# Changes to an antibody Fv against a UPF0033 domain protein

The target was a UPF0033 domain-containing protein from Candidatus Marsarchaeota group 2.

Target sequence: MPYSREVGRGVAVMSQESSGGVRVVDTRGMVCPYPSFEAARAFMQASSGEVIQLITDNEESARSSIPQLLERKGVEFKLEEKQGYWVITFRKP

Starting Fv, with heavy chain (HC) and light chain (LC) each numbered sequentially: VH: QVQLVQSGAEVKKPGASVKVSCKASGYTSEYSMMNWVRQAPGQGLEWIGWIADFIDKTKYNEKFKGRVTMTRDTSISTAYMELSRLRSDDTAVYYCATLLFKPDHEEEYWGQGTLVTVSS VL: DIQMTQSPSSLSASVGDRVTITCKASQNIGSFLAWFQQKPGKAPKALIYSANKLYSGVPSRFSGSGSGTDFTLTISSLQPEDFATYYCQQNYMPPYTFGQGTKLEIK

In silico complex, binder last:
Amino acid sequence: MPYSREVGRGVAVMSQESSGGVRVVDTRGMVCPYPSFEAARAFMQASSGEVIQLITDNEESARSSIPQLLERKGVEFKLEEKQGYWVITFRKP
Amino acid sequence: QVQLVQSGAEVKKPGASVKVSCKASGYTSEYSMMNWVRQAPGQGLEWIGWIADFIDKTKYNEKFKGRVTMTRDTSISTAYMELSRLRSDDTAVYYCATLLFKPDHEEEYWGQGTLVTVSS
Amino acid sequence: DIQMTQSPSSLSASVGDRVTITCKASQNIGSFLAWFQQKPGKAPKALIYSANKLYSGVPSRFSGSGSGTDFTLTISSLQPEDFATYYCQQNYMPPYTFGQGTKLEIK
């Protein structure tokens, strides 16, 4: 079961601004649908052209709900599987 | 302003089905999740499930597996919860509640409730 | 399922009192905890999400704290309109279970 005393909604990681101007949103510890809501929040906050990396350890979010959100927005994305988590990278149009 | 207006009270016999409606106004539904919650007389709150259109997903409490269906008709901004094979312990007030995800906060709004009475 | 246990089940308090209600989860739920207020015959009203964030329009005398398994709702100076039943709910994983409620009555 995912947890830590710092597990919460991923906004705090996003606000730290990863190097290179990529917005990183870490949603590990969340289950569907919450990583998708954080993806939507990041999408709403981002400026046109901004690159977003969404991190999740929830397989349903990574392989289904986040991709479906992005497909409905007409946004191309890259899904990368890591050890124990996924990274979904997309650009705000 | 956000409003959720539910259909009126219903009286049903055991074995029947009920379909409760929840009409939403005053917000866009794009980044929202509609929850359904019930409360038996004199008791606490029980989560039934949610529906989230923007990802085409529903999640039901397994307690209701096979008896509950949640749907939406976006043309009239209305969500529905249908509960089948009713029994007396399904007597409760049924609420819809929408959670709205905003860029830096959340908002939550509740319908007025729909009393469903199941009696033989 | 994750069990949510509230304490106390009921309490009596006077206007102006500081009131504390606790909620304990049967497993670590991080900060995925919400608080609701319900008056007789009315729908619940959402007060707090993510353990400590107030919903818009909720008076600042309400606050939440905690993470992991132990959570607290505090009313810093009780007002007449605060007499109600209070519920916590975990939204960490389905089913999103509620506590059994805490009834706050006027002394």
């Amino acid at each position: 079961m995912p947890y830590s005393r710092e597990v919460g909604r991923g906004v705090a990681v996003m606000s730290q601004e990863s190097s290179g101007g990529v917005r990183v949103v870490d949603t590990r510890g969340m289950v569907c649908p919450y990583p998708s809501f954080e993806a939507a929040r990041a999408f709403m906050q981002a400026s046109s052209g901004e690159v977003i990396q969404l991190i999740t350890d929830n397989e349903e979010s990574a392989r289904s709900s986040i991709p479906q959100l992005l497909e409905r927005k007409g946004v191309e994305f890259k899904l990368e599987e890591k050890q124990g988590y996924w990274v979904i990278t997309f650009r705000k149009p | 302003q956000v409003q959720l207006v539910q259909s009126g009270a219903e009286v049903k016999k055991p074995g029947a089905s009920v379909k409760v409606s929840c009409k939403a106004s005053g917000y866009t539904s794009e980044y929202s999740m509609m929850n359904w919650v019930r409360q038996a007389p004199g008791q606490g709150l029980e989560w039934i499930g949610w529906i989230a259109d923007f990802i085409d997903k529903t999640k039901y409490n397994e307690k209701f597996k096979g008896r509950v269906t949640m749907t939406r008709d976006t043309s009239i901004s209305t969500a529905y919860m249908e509960l089948s094979r009713l029994r007396s312990d399904d007597t409760a007030v049924y609420y819809c509640a929408t959670l709205l995800f905003k860029p830096d906060h959340e908002e939550e709004y509740w319908g007025q409730g729909t009393l469903v009475t199941v009696s033989s | 399922d994750i069990q949510m246990t509230q304490s106390p089940s009921s309490l009596s308090a006077s206007v102006g009192d500081r009131v504390t209600i606790t909620c304990k989860a049967s497993q670590n739920i991080g900060s995925f905890l919400a608080w609701f207020q319900q008056k007789p015959g009315k729908a619940p009203k959402a007060l707090i999400y993510s353990a400590n964030k107030l919903y818009s329009g909720v008076p600042s005398r309400f606050s939440g704290s905690g993470s992991g398994t132990d959570f607290t709702l505090t009313i810093s100076s009780l007002q007449p309109e605060d007499f109600a039943t209070y519920y916590c709910q975990q939204n960490y994983m389905p089913p999103y279970t509620f506590g059994q409620g805490t009834k706050l009555e006027i002394k």

All structures and binding effects described here were predicted by computation, not measured.

Round 1. Between the starting design and its HC Y31D variant, the better predicted binder was the starting design, by far. In CDR-H1, the tyrosine had rested against target A40 and M44 and hydrogen-bonded to K73. The variant could not be placed reliably, perhaps because a short, charged side chain suited that nonpolar patch poorly.

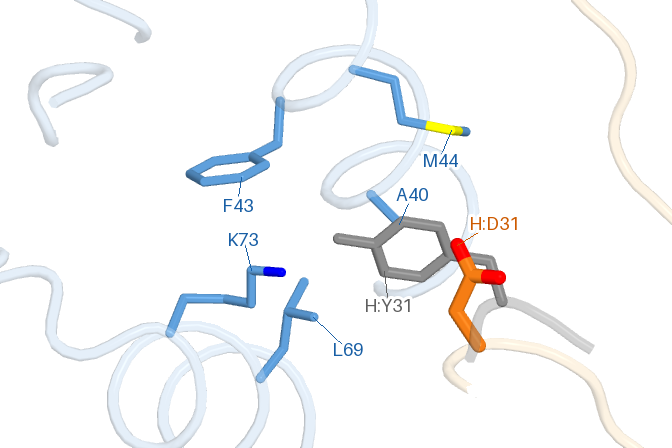
HC Y31D overlaid on the earlier pose, with the old side chain gray, the new one orange, and target residues including A40, M44 and K73 blue. Only one of the repeated predictions is pictured each time, with dashes for its possible hydrogen bonds; the description keeps to bonds found in a majority of the models.

Round 2. Introducing HC Y31G was expected to make binding much weaker. No dependable complex emerged. Glycine brought no charge and left nothing to cover target A40 and M44, which suggested that losing the ring was costly in itself.

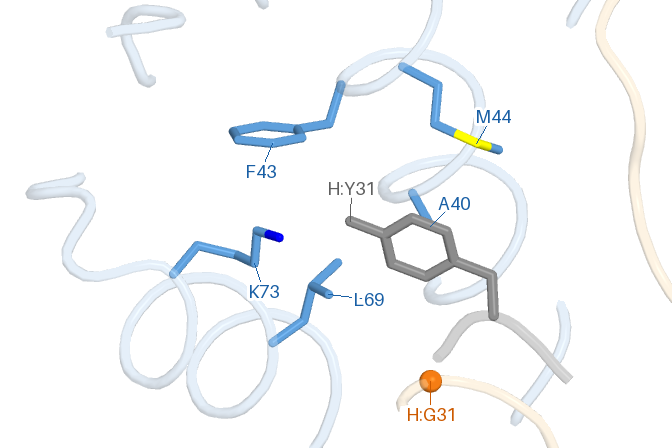
HC Y31G on the earlier pose, near target A40, M44 and K73.

Round 3. Carrying HC E106L in CDR-H3, the Fv was predicted to fall far short of the incumbent. The glutamate had formed salt bridges with target R9 and R41, despite lying near the like-charged E38. The variant's pose was uncertain, but losing both bridges probably outweighed any relief from that repulsion.

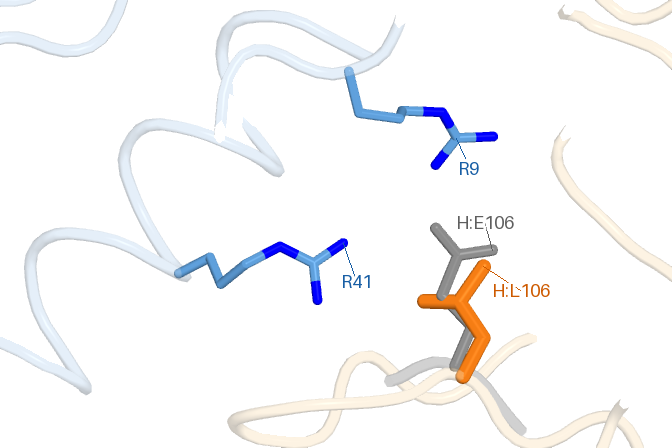
HC E106L on the earlier pose, near target R9 and R41.

Round 4. Given HC K57P and the incumbent, the prediction strongly favored the incumbent. This CDR-H2 lysine had lain along target E60, S64 and S65, making a salt bridge to E60 and a hydrogen bond to S64. Proline could supply neither bond and might also have strained the loop, though no reliable pose was available to check.

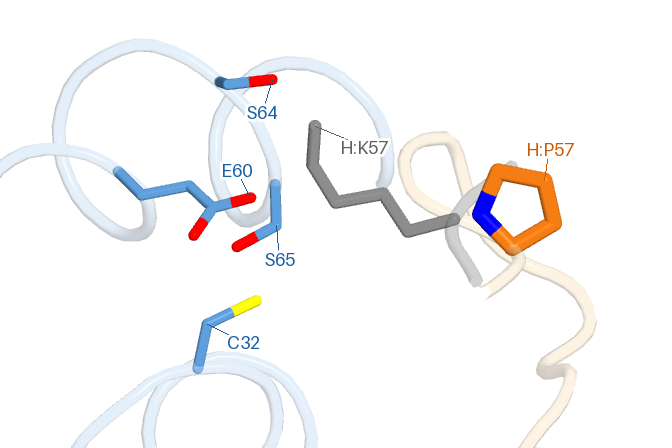
HC K57P on the earlier pose, near target E60, S64 and S65.

Round 5. Putting HC F101R into CDR-H3 was predicted to weaken binding sharply. The phenylalanine had packed against target Y34 and F37, while the variant found no convincing placement. I suspect a positive charge was unwelcome on that aromatic surface, with target R9 and R41 nearby.

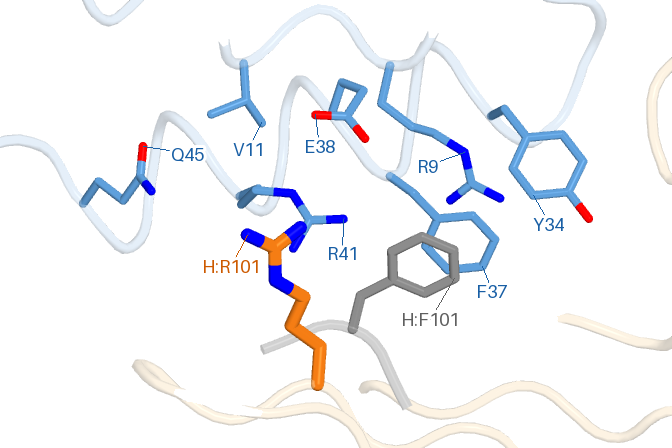
HC F101R on the earlier pose, among target R9, Y34, F37 and R41.

Round 6. With HC K57N, the modelled Fv bound far less well than the incumbent. Its pose was again unresolved. Asparagine can hydrogen-bond and lacks proline's backbone restriction, so the likely loss was lysine's reach and positive charge toward target E60.

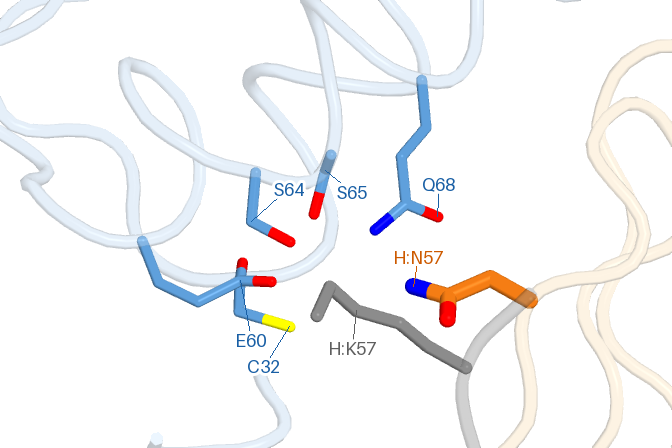
HC K57N beside target E60, S64 and S65.

Round 7. Of the HC I55Y variant and the incumbent, the better computed binder was the incumbent. The CDR-H2 isoleucine had fitted against target P33, S36 and S65, whereas tyrosine met S65 and Q68. HC W50 also lost its contact with target C32, and HC D56 its hydrogen bond to target Q68, as though the larger ring had displaced its neighbors.

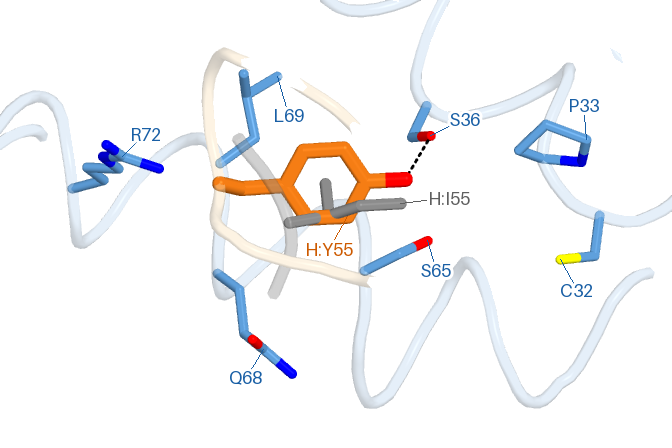
HC I55Y among target P33, S36, S65 and Q68.

Round 8. Adding HC Y31F was expected to tighten binding, and this variant became the incumbent. Removing the hydroxyl cost the hydrogen bond to target K73, but the ring kept A40 and M44 and reached F43 and L69. The patch seemed to prefer a wholly nonpolar ring. Elsewhere, LC F32 and the LC N91 backbone engaged target Y34, while HC M33 released target P33 and Y34, and HC W50 released target C32.

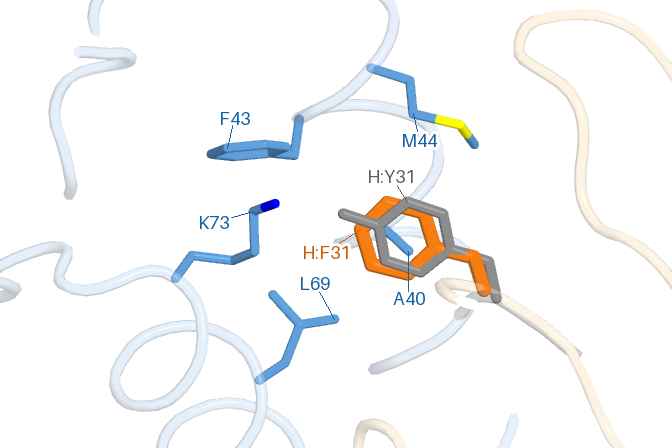
HC Y31F among target A40, F43, M44, L69 and K73.

Round 9. Bearing HC K102L in CDR-H3, the Fv outperformed the incumbent in predicted binding, and the change was kept. Both residues hydrogen-bonded to target R41 through the backbone, and HC F31 lost its contact with target F43, so the contacts did not explain the gain. Removing a positive charge near an arginine may have helped.

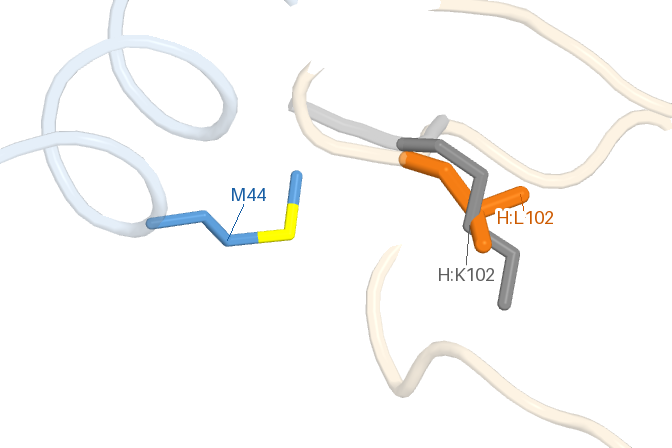
HC K102L beside target M44.

Round 10. Between HC S32Y and the incumbent, neither was clearly the better predicted binder, so the serine stayed. This CDR-H1 position had made no lasting target contact, and even tyrosine only grazed target F37. HC K57 meanwhile slipped off target S65.

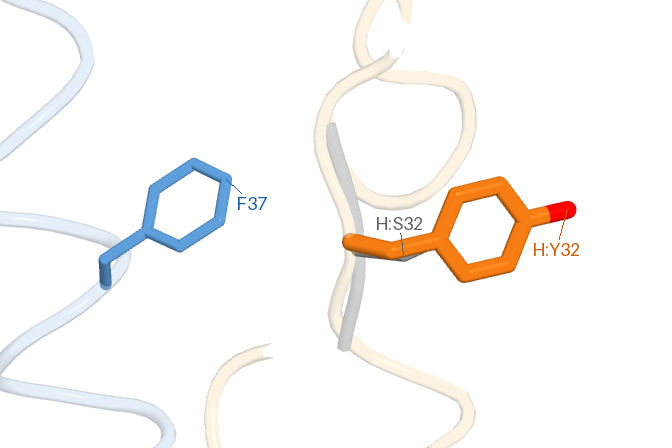
HC S32Y beside target F37.

Round 11. Making the LC Y96F change in CDR-L3 was expected to leave binding much the same, and it was not kept. Tyrosine had only brushed target P33 and Y34 in the incumbent, while phenylalanine settled against Y34. HC M33 and I55 gained target P33, but HC D56 and K57 lost packing against target Q68 and S65 respectively, possibly an even trade.

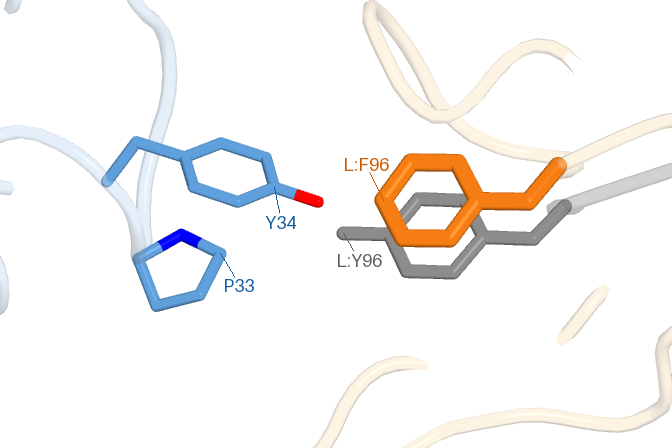
LC Y96F beside target P33 and Y34.

Round 12. Carrying LC I29V in CDR-L1, the Fv roughly matched the incumbent in computed binding, and the incumbent stood. Isoleucine had no consistent target contact and valine scarcely reached target V7, so one methyl group apparently mattered little here.

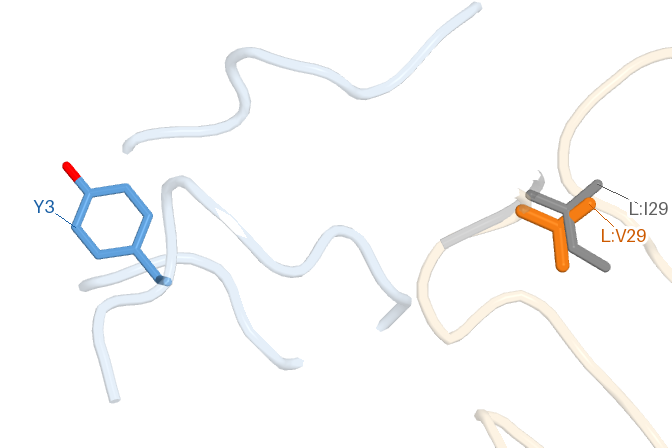
LC I29V with target Y3.

Round 13. Of LC F32V and the incumbent, the incumbent was predicted to bind better. By then this CDR-L1 ring spanned target V7, G8, R9 and Y34. Valine held only V7, and the pose shifted, with HC I55 picking up target P33. The smaller side chain was probably unable to bridge the target's V7–R9 stretch and the helix bearing Y34.

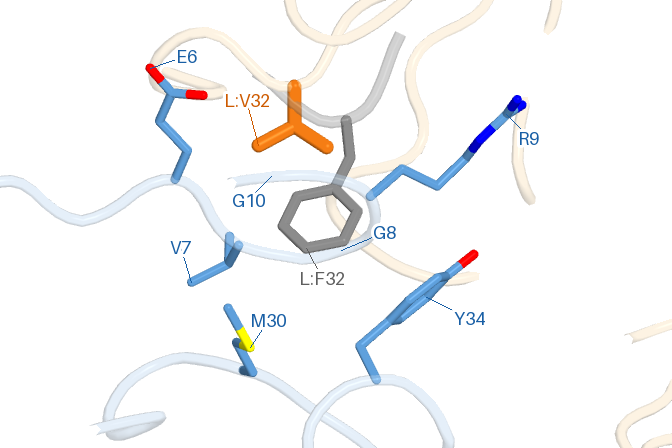
LC F32V among target V7, G8, R9 and Y34.

Round 14. Introducing HC A52V in CDR-H2 was predicted to strengthen binding, giving a new incumbent. Alanine had made no steady contact, whereas valine reached target P33 and F37, its two extra methyl groups plausibly filling a hydrophobic gap. HC F31, M33 and F54 also gained contacts with target F37, P33 and S36 respectively, although HC D56 lost its packing against target Q68.

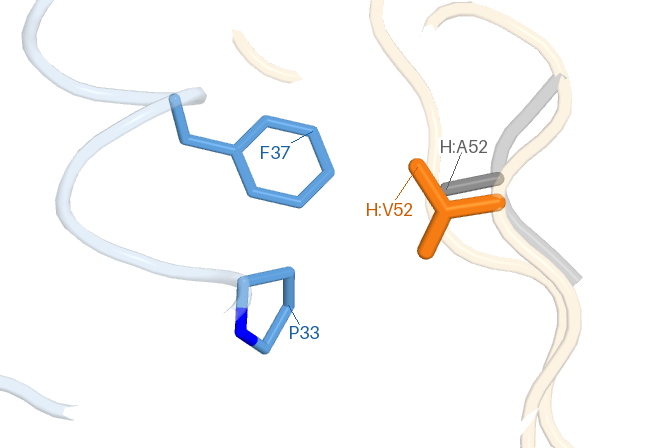
HC A52V beside target P33 and F37.

Round 15. With LC Y92G in CDR-L3, modelled binding was about level with the incumbent's, and the change was dropped. Tyrosine had hydrogen-bonded to the backbone of target G29, while glycine only skimmed V31 and Y34. Either that bond was worth little, or a new contact between HC I55 and target P33 offset it.

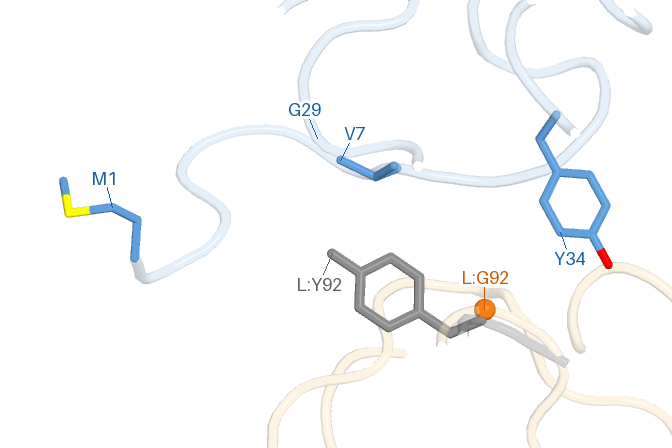
LC Y92G near target G29 and Y34.

Round 16. Given LC K53T and the incumbent, the prediction favored neither, and the lysine remained. From CDR-L2 it had made only glancing contact with target R9 and V11, and threonine made none that lasted. The position appeared peripheral.

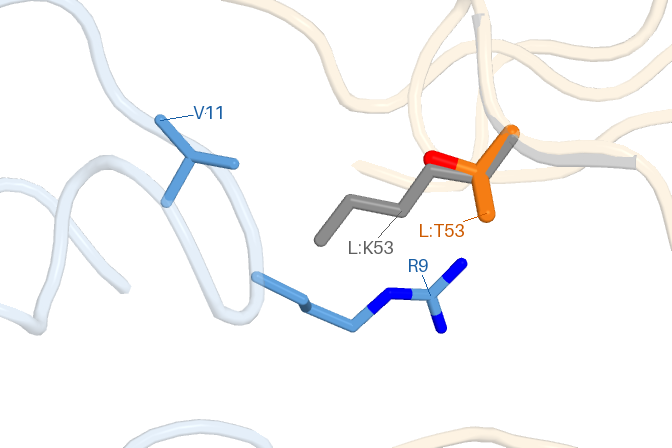
LC K53T near target R9 and V11.

Round 17. Adding HC F101L was expected to make little difference to binding, and it was not carried forward. Phenylalanine had covered target R9, Y34 and F37, of which leucine kept only F37. HC F31 lost target F37 and HC M33 lost target Y34, but LC Y55 gained a hydrogen bond to target R9, and LC Y96 both bonded to and packed against target Y34. Unlike arginine, leucine kept the site nonpolar, which may have let the light chain compensate.

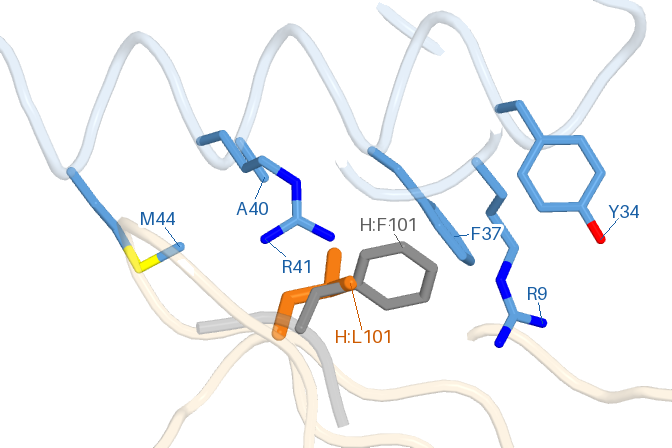
HC F101L among target R9, Y34 and F37.

Round 18. Bearing LC S50N in CDR-L2, the Fv was predicted to bind about as well as the incumbent, which stayed. Serine had hardly touched target R9, while asparagine lay against G8 and R9 and hydrogen-bonded to the R9 backbone. The added contacts brought no evident gain, perhaps because stripping water from the amide cost as much.

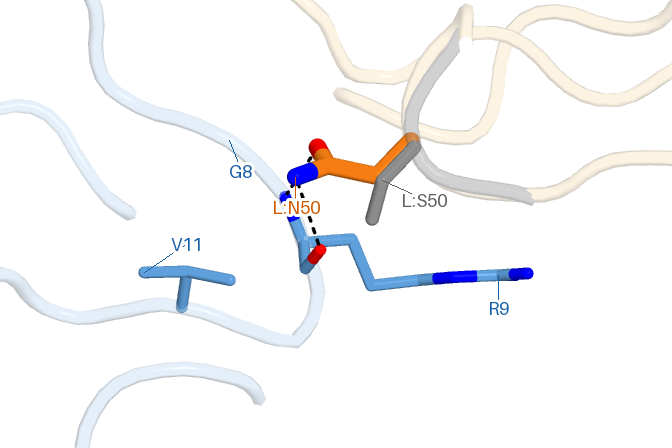
LC S50N beside target G8, R9 and V11.

The best design overall combined HC Y31F, A52V and K102L, and was predicted to bind far better than the starting Fv.

Final sequence: VH: QVQLVQSGAEVKKPGASVKVSCKASGYTSEFSMMNWVRQAPGQGLEWIGWIVDFIDKTKYNEKFKGRVTMTRDTSISTAYMELSRLRSDDTAVYYCATLLFLPDHEEEYWGQGTLVTVSS VL: DIQMTQSPSSLSASVGDRVTITCKASQNIGSFLAWFQQKPGKAPKALIYSANKLYSGVPSRFSGSGSGTDFTLTISSLQPEDFATYYCQQNYMPPYTFGQGTKLEIK

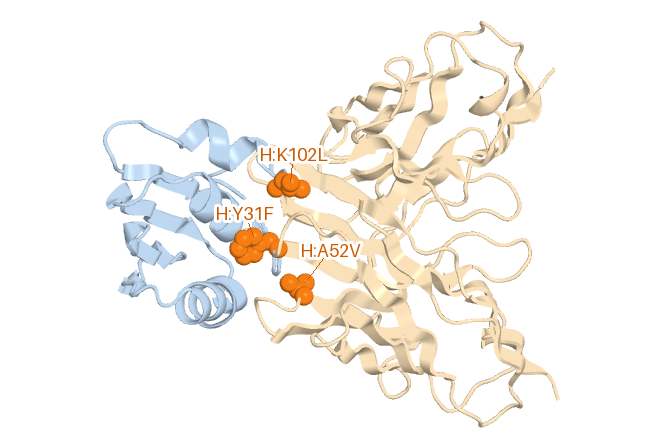
The whole final complex, with the target pale blue, the Fv pale orange, and the side chains changed from the start as orange spheres.

For this target, the predictions favored a nonpolar center over its P33, Y34, F37, A40, M44 and L69. That meant phenylalanine at HC 31, valine at HC 52, and a hydrophobic residue, phenylalanine or leucine, at HC 101. HC M33, W50 and F54 packed alongside but were never varied. Isoleucine was preferred to tyrosine at HC 55, leucine to lysine at HC 102, and a broad aromatic ring to valine at LC 32.

Around that center, the predictions favored complementary charges: lysine at HC 57 for target E60, and glutamate at HC 106 for target R9 and R41. Salt bridges from HC E30 to target K73 and from HC D53 and D56 to target R72 followed the same pattern, though they went untested.

The changes to avoid, by these predictions, were removing the rings at HC 31 or LC 32, putting charge into the nonpolar center, adding a bulky ring at HC 55, and giving up the charges at HC 57 or 106. Those tried at HC 32 and LC 29, 50, 53, 92 and 96 made little predicted difference, even when they added contacts.